Nanobody mutants against an LprI-like domain protein

The target was a lysozyme inhibitor LprI-like N-terminal domain-containing protein. The site was a mostly helical surface bearing charged, polar and hydrophobic side chains. All structures and outcomes here were computed, so the rankings reflect predicted interfaces and not measured affinities.

Target sequence: MRLSSLFIVIGLVVSNSFAYAGDRCNNATTQPELTECSAQAYQTADEALNEAYQVLVDQLSNNTASLEKLRAAQRAWIGFRDTECAFESSAVEGGSAQPMVRNGCLEGLTEARAETLRKHAECEEGDLSCPR

Starting nanobody sequence: QVQLQESGGGLVQAGGSLRLSCAASGYTVFSYRKAWYRQAPGKEREFVAAIYPNGLTLYADSVKGRFTISRDNAKNTVYLQMNSLKPEDTAVYYCAARRYRGFDETEYWGQGTQVTVSS

Modelled complex:
Amino acid sequence: MRLSSLFIVIGLVVSNSFAYAGDRCNNATTQPELTECSAQAYQTADEALNEAYQVLVDQLSNNTASLEKLRAAQRAWIGFRDTECAFESSAVEGGSAQPMVRNGCLEGLTEARAETLRKHAECEEGDLSCPR
Amino acid sequence: QVQLQESGGGLVQAGGSLRLSCAASGYTVFSYRKAWYRQAPGKEREFVAAIYPNGLTLYADSVKGRFTISRDNAKNTVYLQMNSLKPEDTAVYYCAARRYRGFDETEYWGQGTQVTVSS
Repeated sequence: MRLSSLFIVIGLVVSNSFAYAGDRCNNATTQPELTECSAQAYQTADEALNEAYQVLVDQLSNNTASLEKLRAAQRAWIGFRDTECAFESSAVEGGSAQPMVRNGCLEGLTEARAETLRKHAECEEGDLSCPR
Repeated sequence: QVQLQESGGGLVQAGGSLRLSCAASGYTVFSYRKAWYRQAPGKEREFVAAIYPNGLTLYADSVKGRFTISRDNAKNTVYLQMNSLKPEDTAVYYCAARRYRGFDETEYWGQGTQVTVSS
């Protein structure tokens, strides 16, 4: 058996929190509101990342060598994300907009990483770049 | 402290069904990814199924179409419905929970419940 195939059932938990946050954030104009909305957007991206990561970890449960490489890659990526977003927000360091700028950077990088991990989890049998 | 307790194991004839339960305390099921593993005598423990906080499920190829993982958040309980059981499904079945947030990979394990499928 060349590749172990684990089936992913994409089920989305419908959350009324997204609807409420979307309505309030569509009208956000003050710095506290904008910062809160940027934090919620980052939290949504972080939840997507954590799910994609955990799915891939479970898919690799019978391949310890690949699982160790995934964990190392994720630790390195977290270090990159945190330092990049500290750099990106440095021009507003100490200002009221700094958390909003940092959260936007975190959201963008986190969304991209979640998509990369999801693609690994969904890659087809026979794809040589499929790590599972 | 997270504690997991499995139940529902037993002896069943091939082709039969069992439903395993995993009751959790110390957290809500919604905040943890829950999984079932199994270990046959002389073999390594292997992944069976998982359910994630957002409702997504994942199955090992060997059980796909026969086993169904589900949850009841009000009872803080996760289930494994096992249908069309085969002798090769004979194992100790373990419930596991992993924290969903951050890079926390701490995994909690139950004591296990024996499933025996006779031919």

Residues are numbered sequentially along each chain, not by an antibody scheme. In the starting model, the nanobody's CDR2 lay against target E51, Q54, V55 and D58, while CDR3 reached across to target R71, R75 and I78. Parts of CDR2 and the framework also touched the target's hydrophobic N-terminal stretch. Every mutation was in the nanobody, and each mutant was compared with the parent sequence, meaning the best design up to that point.

Mutant 1. Y52→M replaced a CDR2 tyrosine that rested against target Q54, V55 and D58 and hydrogen-bonded to D58. The mutant ranked lower, and the starting design remained the parent sequence. No reliable binding pose was predicted. Methionine has neither a flat ring to lay against the helix nor a hydroxyl to offer the carboxylate, and either loss may have mattered.

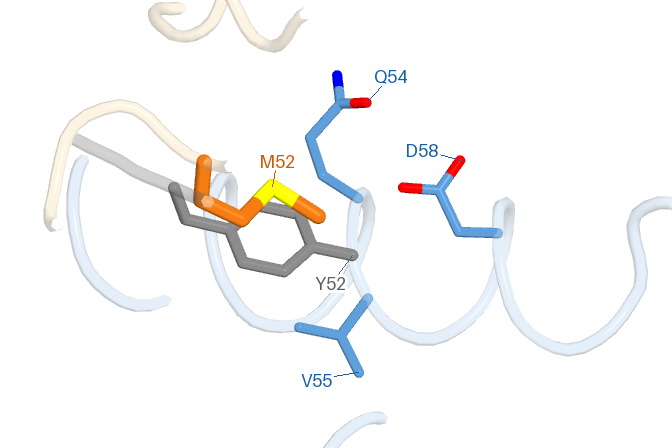
Y52→M is shown with target Q54, V55 and D58, with the old side chain in gray, the new one in orange and target residues in blue. In every panel, a dashed line is a polar contact in that particular model; the text goes by what most predictions agree on, which may be fewer bonds.

Mutant 2. F103→L changed a CDR3 residue that lay against target R75 and I78. It ranked higher and was carried forward. Leucine kept both partners. Elsewhere, nanobody R33 gained contact with target Q54, while nanobody E105 lost its hydrogen bond and packing with target Y53. A smaller aliphatic side chain may have fitted better against the isoleucine and the hydrocarbon part of the arginine.

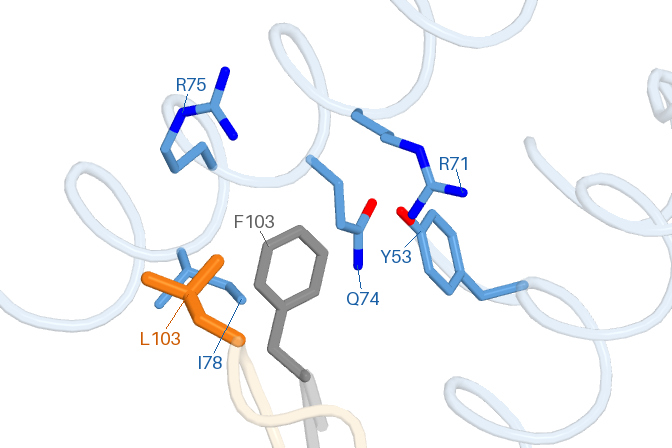
F103→L is shown with target Y53, R71, Q74, R75 and I78.

Mutant 3. K34→M altered a CDR1 residue that had no consistent contact with the target. The mutation was expected to enhance affinity and joined the parent sequence. Methionine made no consistent contact either, so the interface did not explain the gain. An uncharged side chain might have supported the nanobody's own fold better.

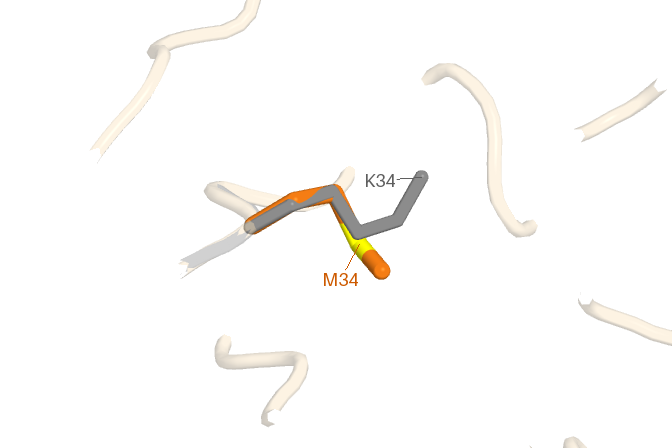
K34→M is shown with no target residue near enough to be drawn.

Mutant 4. P53→H replaced a CDR2 proline that only grazed target E51. The ranking was essentially unchanged, and proline stayed. Histidine lay against E51 and hydrogen-bonded to it through the backbone, which has an amide hydrogen that proline lacks. These added contacts brought no clear predicted benefit.

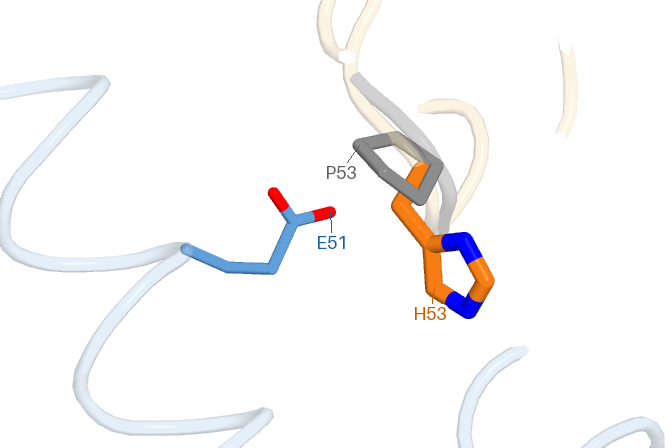
P53→H is shown beside target E51, with the old nanobody laid onto the new pose.

Mutant 5. L58→I exchanged isomers at a CDR2 position touching target D58 and Q59. This mutant ranked worse and was set aside. Isoleucine still touched target D58 but not Q59, although nanobody R98 gained packing with target Q54. Branching closer to the backbone probably suited this spot less well than leucine's shape did.

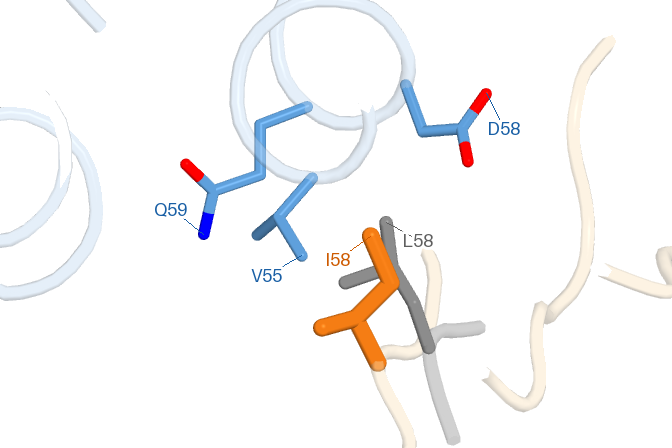
L58→I is shown with target V55, D58 and Q59.

Mutant 6. R33→Y replaced a CDR1 arginine that touched target Q54 and formed a salt bridge with target D58. It ranked far lower than the parent sequence and was dropped. The nanobody could not be placed on the target with confidence. Either the lost charge or the rigid, bulky ring could have been responsible, and this mutant alone could not separate the two.

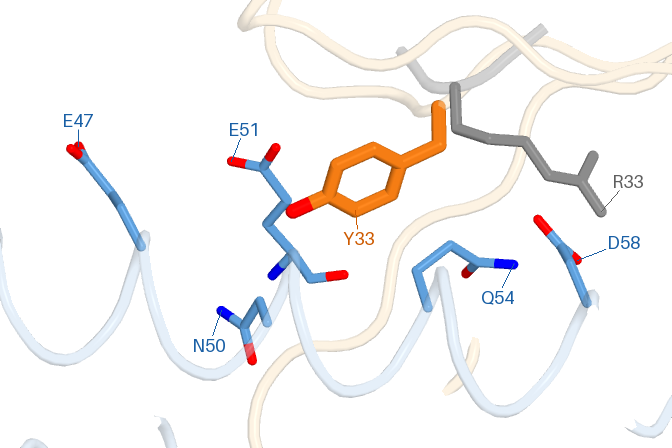
R33→Y is shown with target E47, N50, E51, Q54 and D58.

Mutant 7. R33→A cut the same arginine, with its contacts to target Q54 and D58, back to a methyl group. The mutant ranked about level, so the parent sequence kept arginine. Alanine still touched target Q54. Nanobody Y52 gained contact with target E51, the backbone of nanobody G102 hydrogen-bonded to target N50, and nanobody R98 traded its hydrogen bond to target Q54 for packing. These adjustments may have offset the missing salt bridge, which suggested that bulk had been tyrosine's main problem.

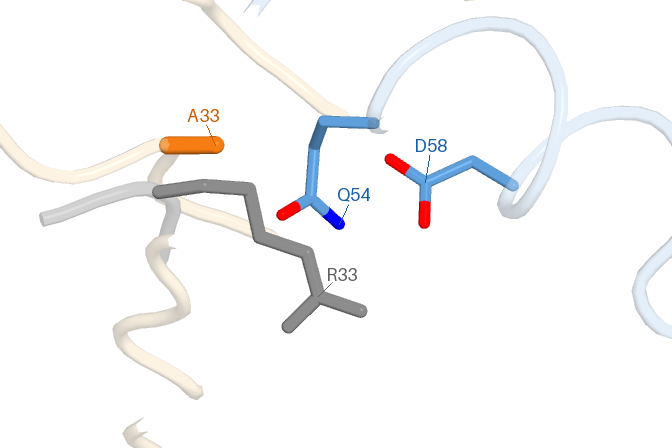
R33→A is shown with target Q54 and D58.

Mutant 8. R98→Q changed a CDR3 arginine that hydrogen-bonded to target Q54 and formed a salt bridge with target D58. The mutation was expected to reduce affinity sharply and was not kept. No dependable pose emerged. Glutamine can hydrogen-bond, but it is shorter and neutral, so it probably could not replace arginine's pairing with the aspartate.

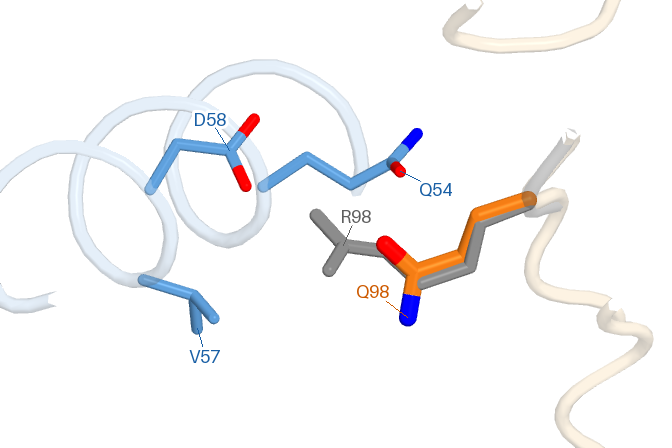
R98→Q is shown with target Q54, V57 and D58, with the mutant laid onto the earlier design's pose.

Mutant 9. N54→R replaced a CDR2 asparagine that touched and hydrogen-bonded to target E51. This mutant ranked better and became the parent sequence. Arginine lay against target A48 and E51, forming both a salt bridge and a backbone hydrogen bond with the glutamate. Nanobody Y52 also gained contact with E51. Closer engagement of that residue was the likely benefit, though the contributions of charge and backbone could not be told apart.

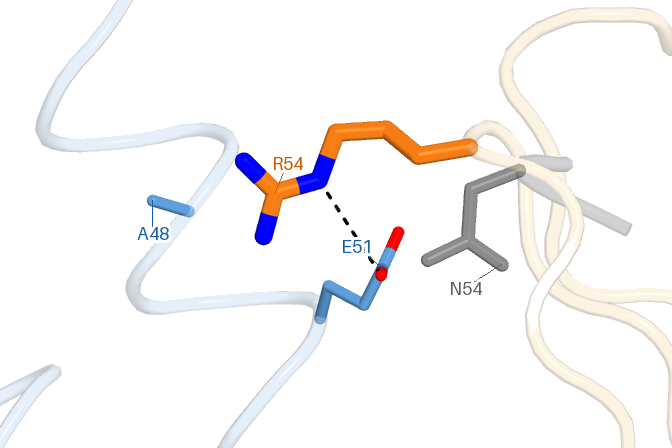
N54→R is shown with target A48 and E51.

Mutant 10. R98→W put a large aromatic group in place of the arginine that engaged target Q54 and D58. It ranked far worse, and arginine was retained. Tryptophan rested on target Q54 and V57 and made a backbone hydrogen bond to Q54, but the D58 salt bridge was gone. Nanobody R54 also lost its salt bridge to target E51, nanobody Y100 its backbone hydrogen bond to target N50, and nanobody R33 its contact with target Q54. A salt bridge gained between nanobody E105 and target R71 apparently could not offset the lost charge and wider disturbance.

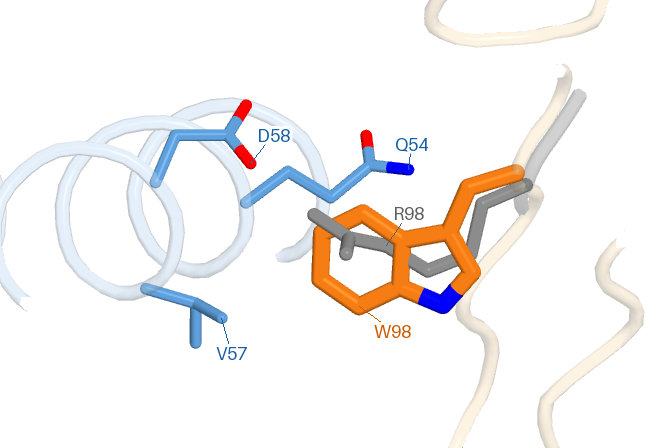
R98→W is shown with target Q54, V57 and D58.

Mutant 11. Y52→R replaced the tyrosine that by then lay across target E51, Q54 and V55 and hydrogen-bonded to target D58. The mutant ranked far lower and was discarded. Its position on the target was uncertain. Although acidic residues lay nearby, a positive charge was no substitute for tyrosine. Together with the methionine result, this suggested that the position favored a hydroxyl-bearing ring over a flexible chain.

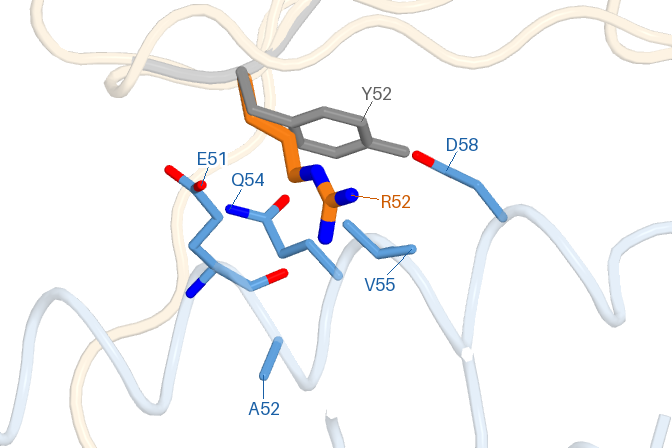
Y52→R is shown with target E51, A52, Q54, V55 and D58, with the mutant laid onto the earlier design's pose.

Mutant 12. R98→T put a short polar residue in place of the arginine bonded to target Q54 and D58. The change was expected to reduce affinity, and the parent sequence stood. Threonine only brushed target Q54, while nanobody E105 gained a salt bridge with target R71. Glutamine, tryptophan and threonine all lacked a positive charge to pair with target D58, the simplest explanation for their lower rankings.

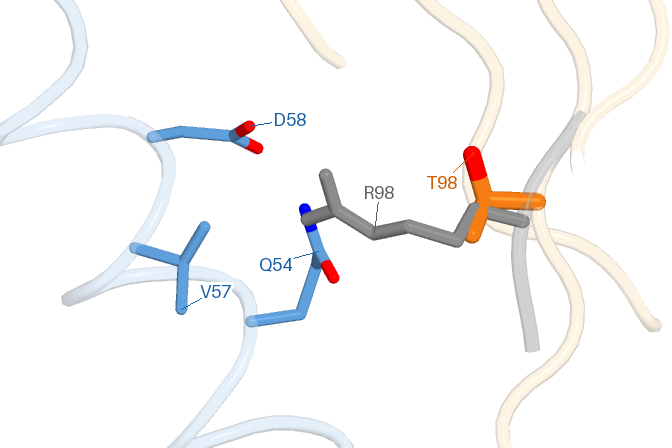
R98→T is shown with target Q54, V57 and D58.

Mutant 13. R54→S shortened the CDR2 arginine that touched target A48 and held target E51 by a salt bridge and a backbone hydrogen bond. Serine ranked higher and was carried forward. It gave up the packing and the salt bridge, kept the backbone bond and added a side-chain hydrogen bond to E51. Positive charge therefore seemed unnecessary here. Both improvements on asparagine shared the backbone bond, and a small hydroxyl may have complemented it without the cost of ordering a long side chain.

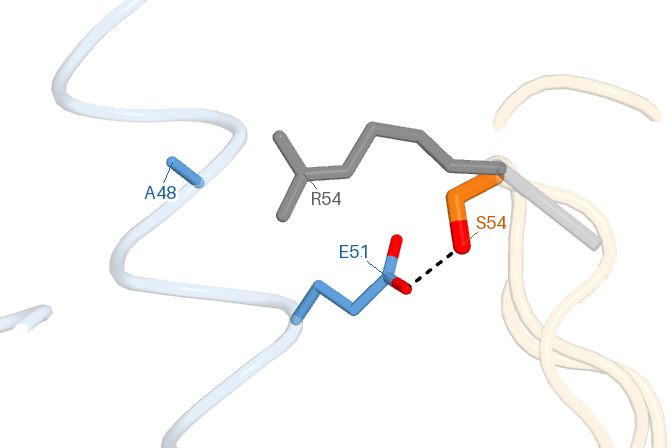
R54→S is shown with target A48 and E51.

Mutant 14. R33→S replaced the CDR1 arginine that still touched target Q54 and paired with target D58. The ranking hardly moved, and the mutation was not adopted. Serine made only glancing contact with target Q54, and nanobody R98 switched from hydrogen-bonding with that glutamine to resting against it. A small residue again appeared tolerable, perhaps because R98 still supplied a salt bridge to the aspartate.

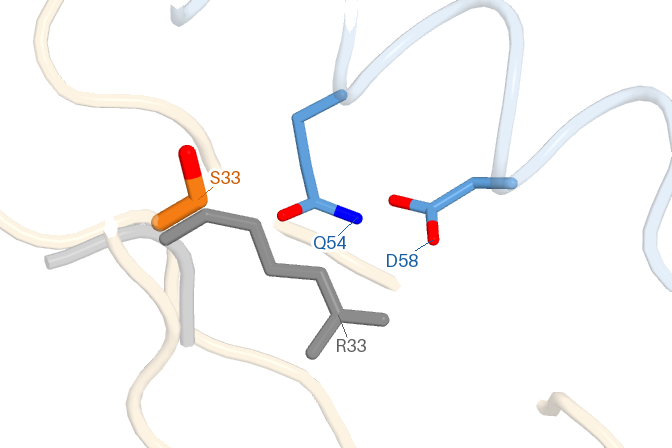
R33→S is shown with target Q54 and D58.

Mutant 15. L56→D changed a CDR2 leucine in marginal contact with target E51 and V55. The mutant ranked worse, so leucine remained. The new carboxylate sat close to that of target E51, making charge repulsion the likely cause. Nanobody R33 also lost contact with target Q54, while nanobody E105 gained a salt bridge with target R71.

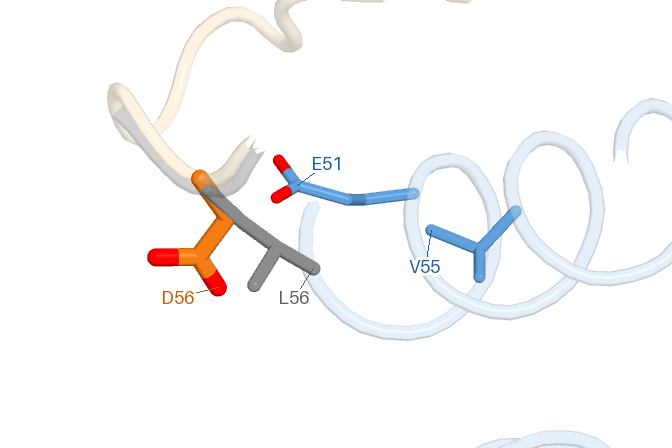
L56→D is shown with target E51 and V55.

Mutant 16. R33→A again removed the arginine contacting target Q54 and D58, now in a parent sequence carrying S54. This time it ranked lower, and it was not kept. Alanine scarcely reached target Q54, and nanobody R98 lost its hydrogen bond to that residue, although nanobody Y37 gained one to target D58. The contacts gained in mutant 7 were not gained here, and one, between nanobody Y52 and target E51, was already present. The cost of alanine thus seemed to depend on the surrounding sequence, though the contacts did not clearly explain why serine had fared better.

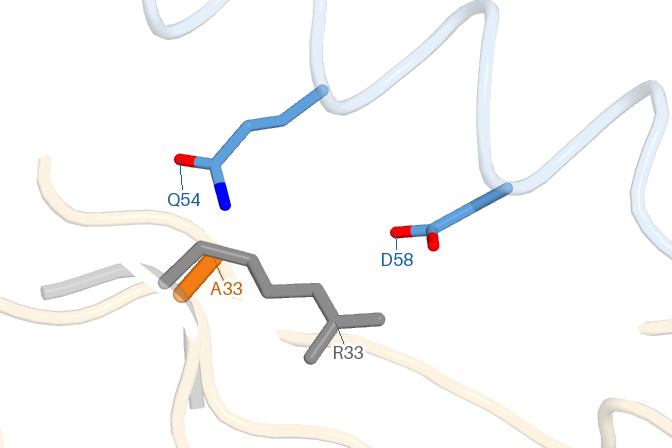
R33→A is shown beside target Q54 and D58.

Mutant 17. L103→F restored phenylalanine where leucine lay against target R75 and I78. The reversal was expected to reduce affinity, and leucine was kept. The ring touched target Q74 and I78 but no longer R75. Nanobody E105 regained its hydrogen bond to target Y53, and nanobody R98 gained packing with target Q54. As in mutant 2, leucine's fit appeared to matter more than that hydrogen bond.

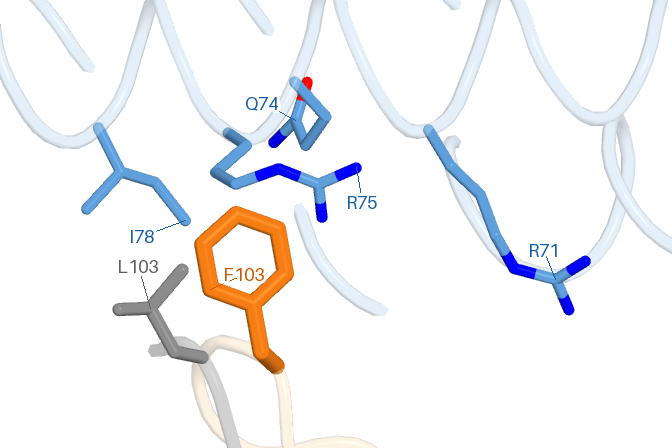
L103→F is shown with target R71, Q74, R75 and I78.

The best design overall was mutant 13, which differed from the start by K34→M, N54→S and F103→L. It ranked far higher than the starting nanobody, and its interface was predicted with confidence.

Final nanobody sequence: QVQLQESGGGLVQAGGSLRLSCAASGYTVFSYRMAWYRQAPGKEREFVAAIYPSGLTLYADSVKGRFTISRDNAKNTVYLQMNSLKPEDTAVYYCAARRYRGLDETEYWGQGTQVTVSS

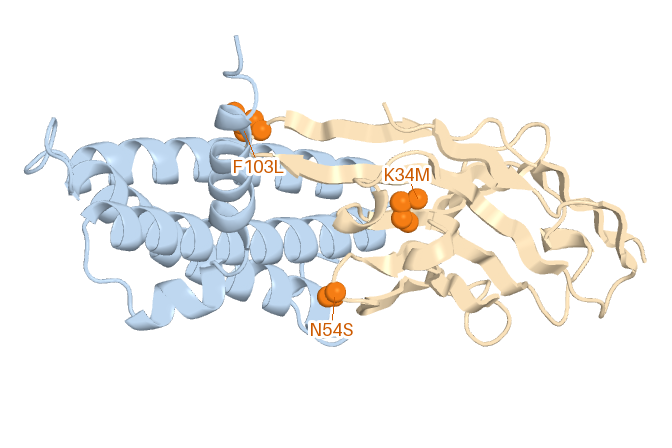
The whole final complex is shown with the target in pale blue, the nanobody in pale orange and the side chains that differ from the start as orange spheres.

The predictions favored a binder centered on the target helix bearing E51, Q54 and D58. Nanobody positions 52 and 98 appeared to carry the interface, with a tyrosine lying across the helix and hydrogen-bonding to target D58, and an arginine forming a salt bridge to the same aspartate. Around them, the preferred nanobody residues were serine at 54 to hydrogen-bond with target E51, leucine at 58 against target D58 and Q59, and leucine at 103 against target R75 and I78. Methionine was favored over lysine at 34 despite making no steady contact. Arginine was the safest choice at 33, where small residues were tolerated in some cases. The changes to avoid in the nanobody were replacing Y52 or R98, placing a bulky aromatic ring at 33 or 103, using isoleucine at 58, and putting a negative charge at 56 beside target E51.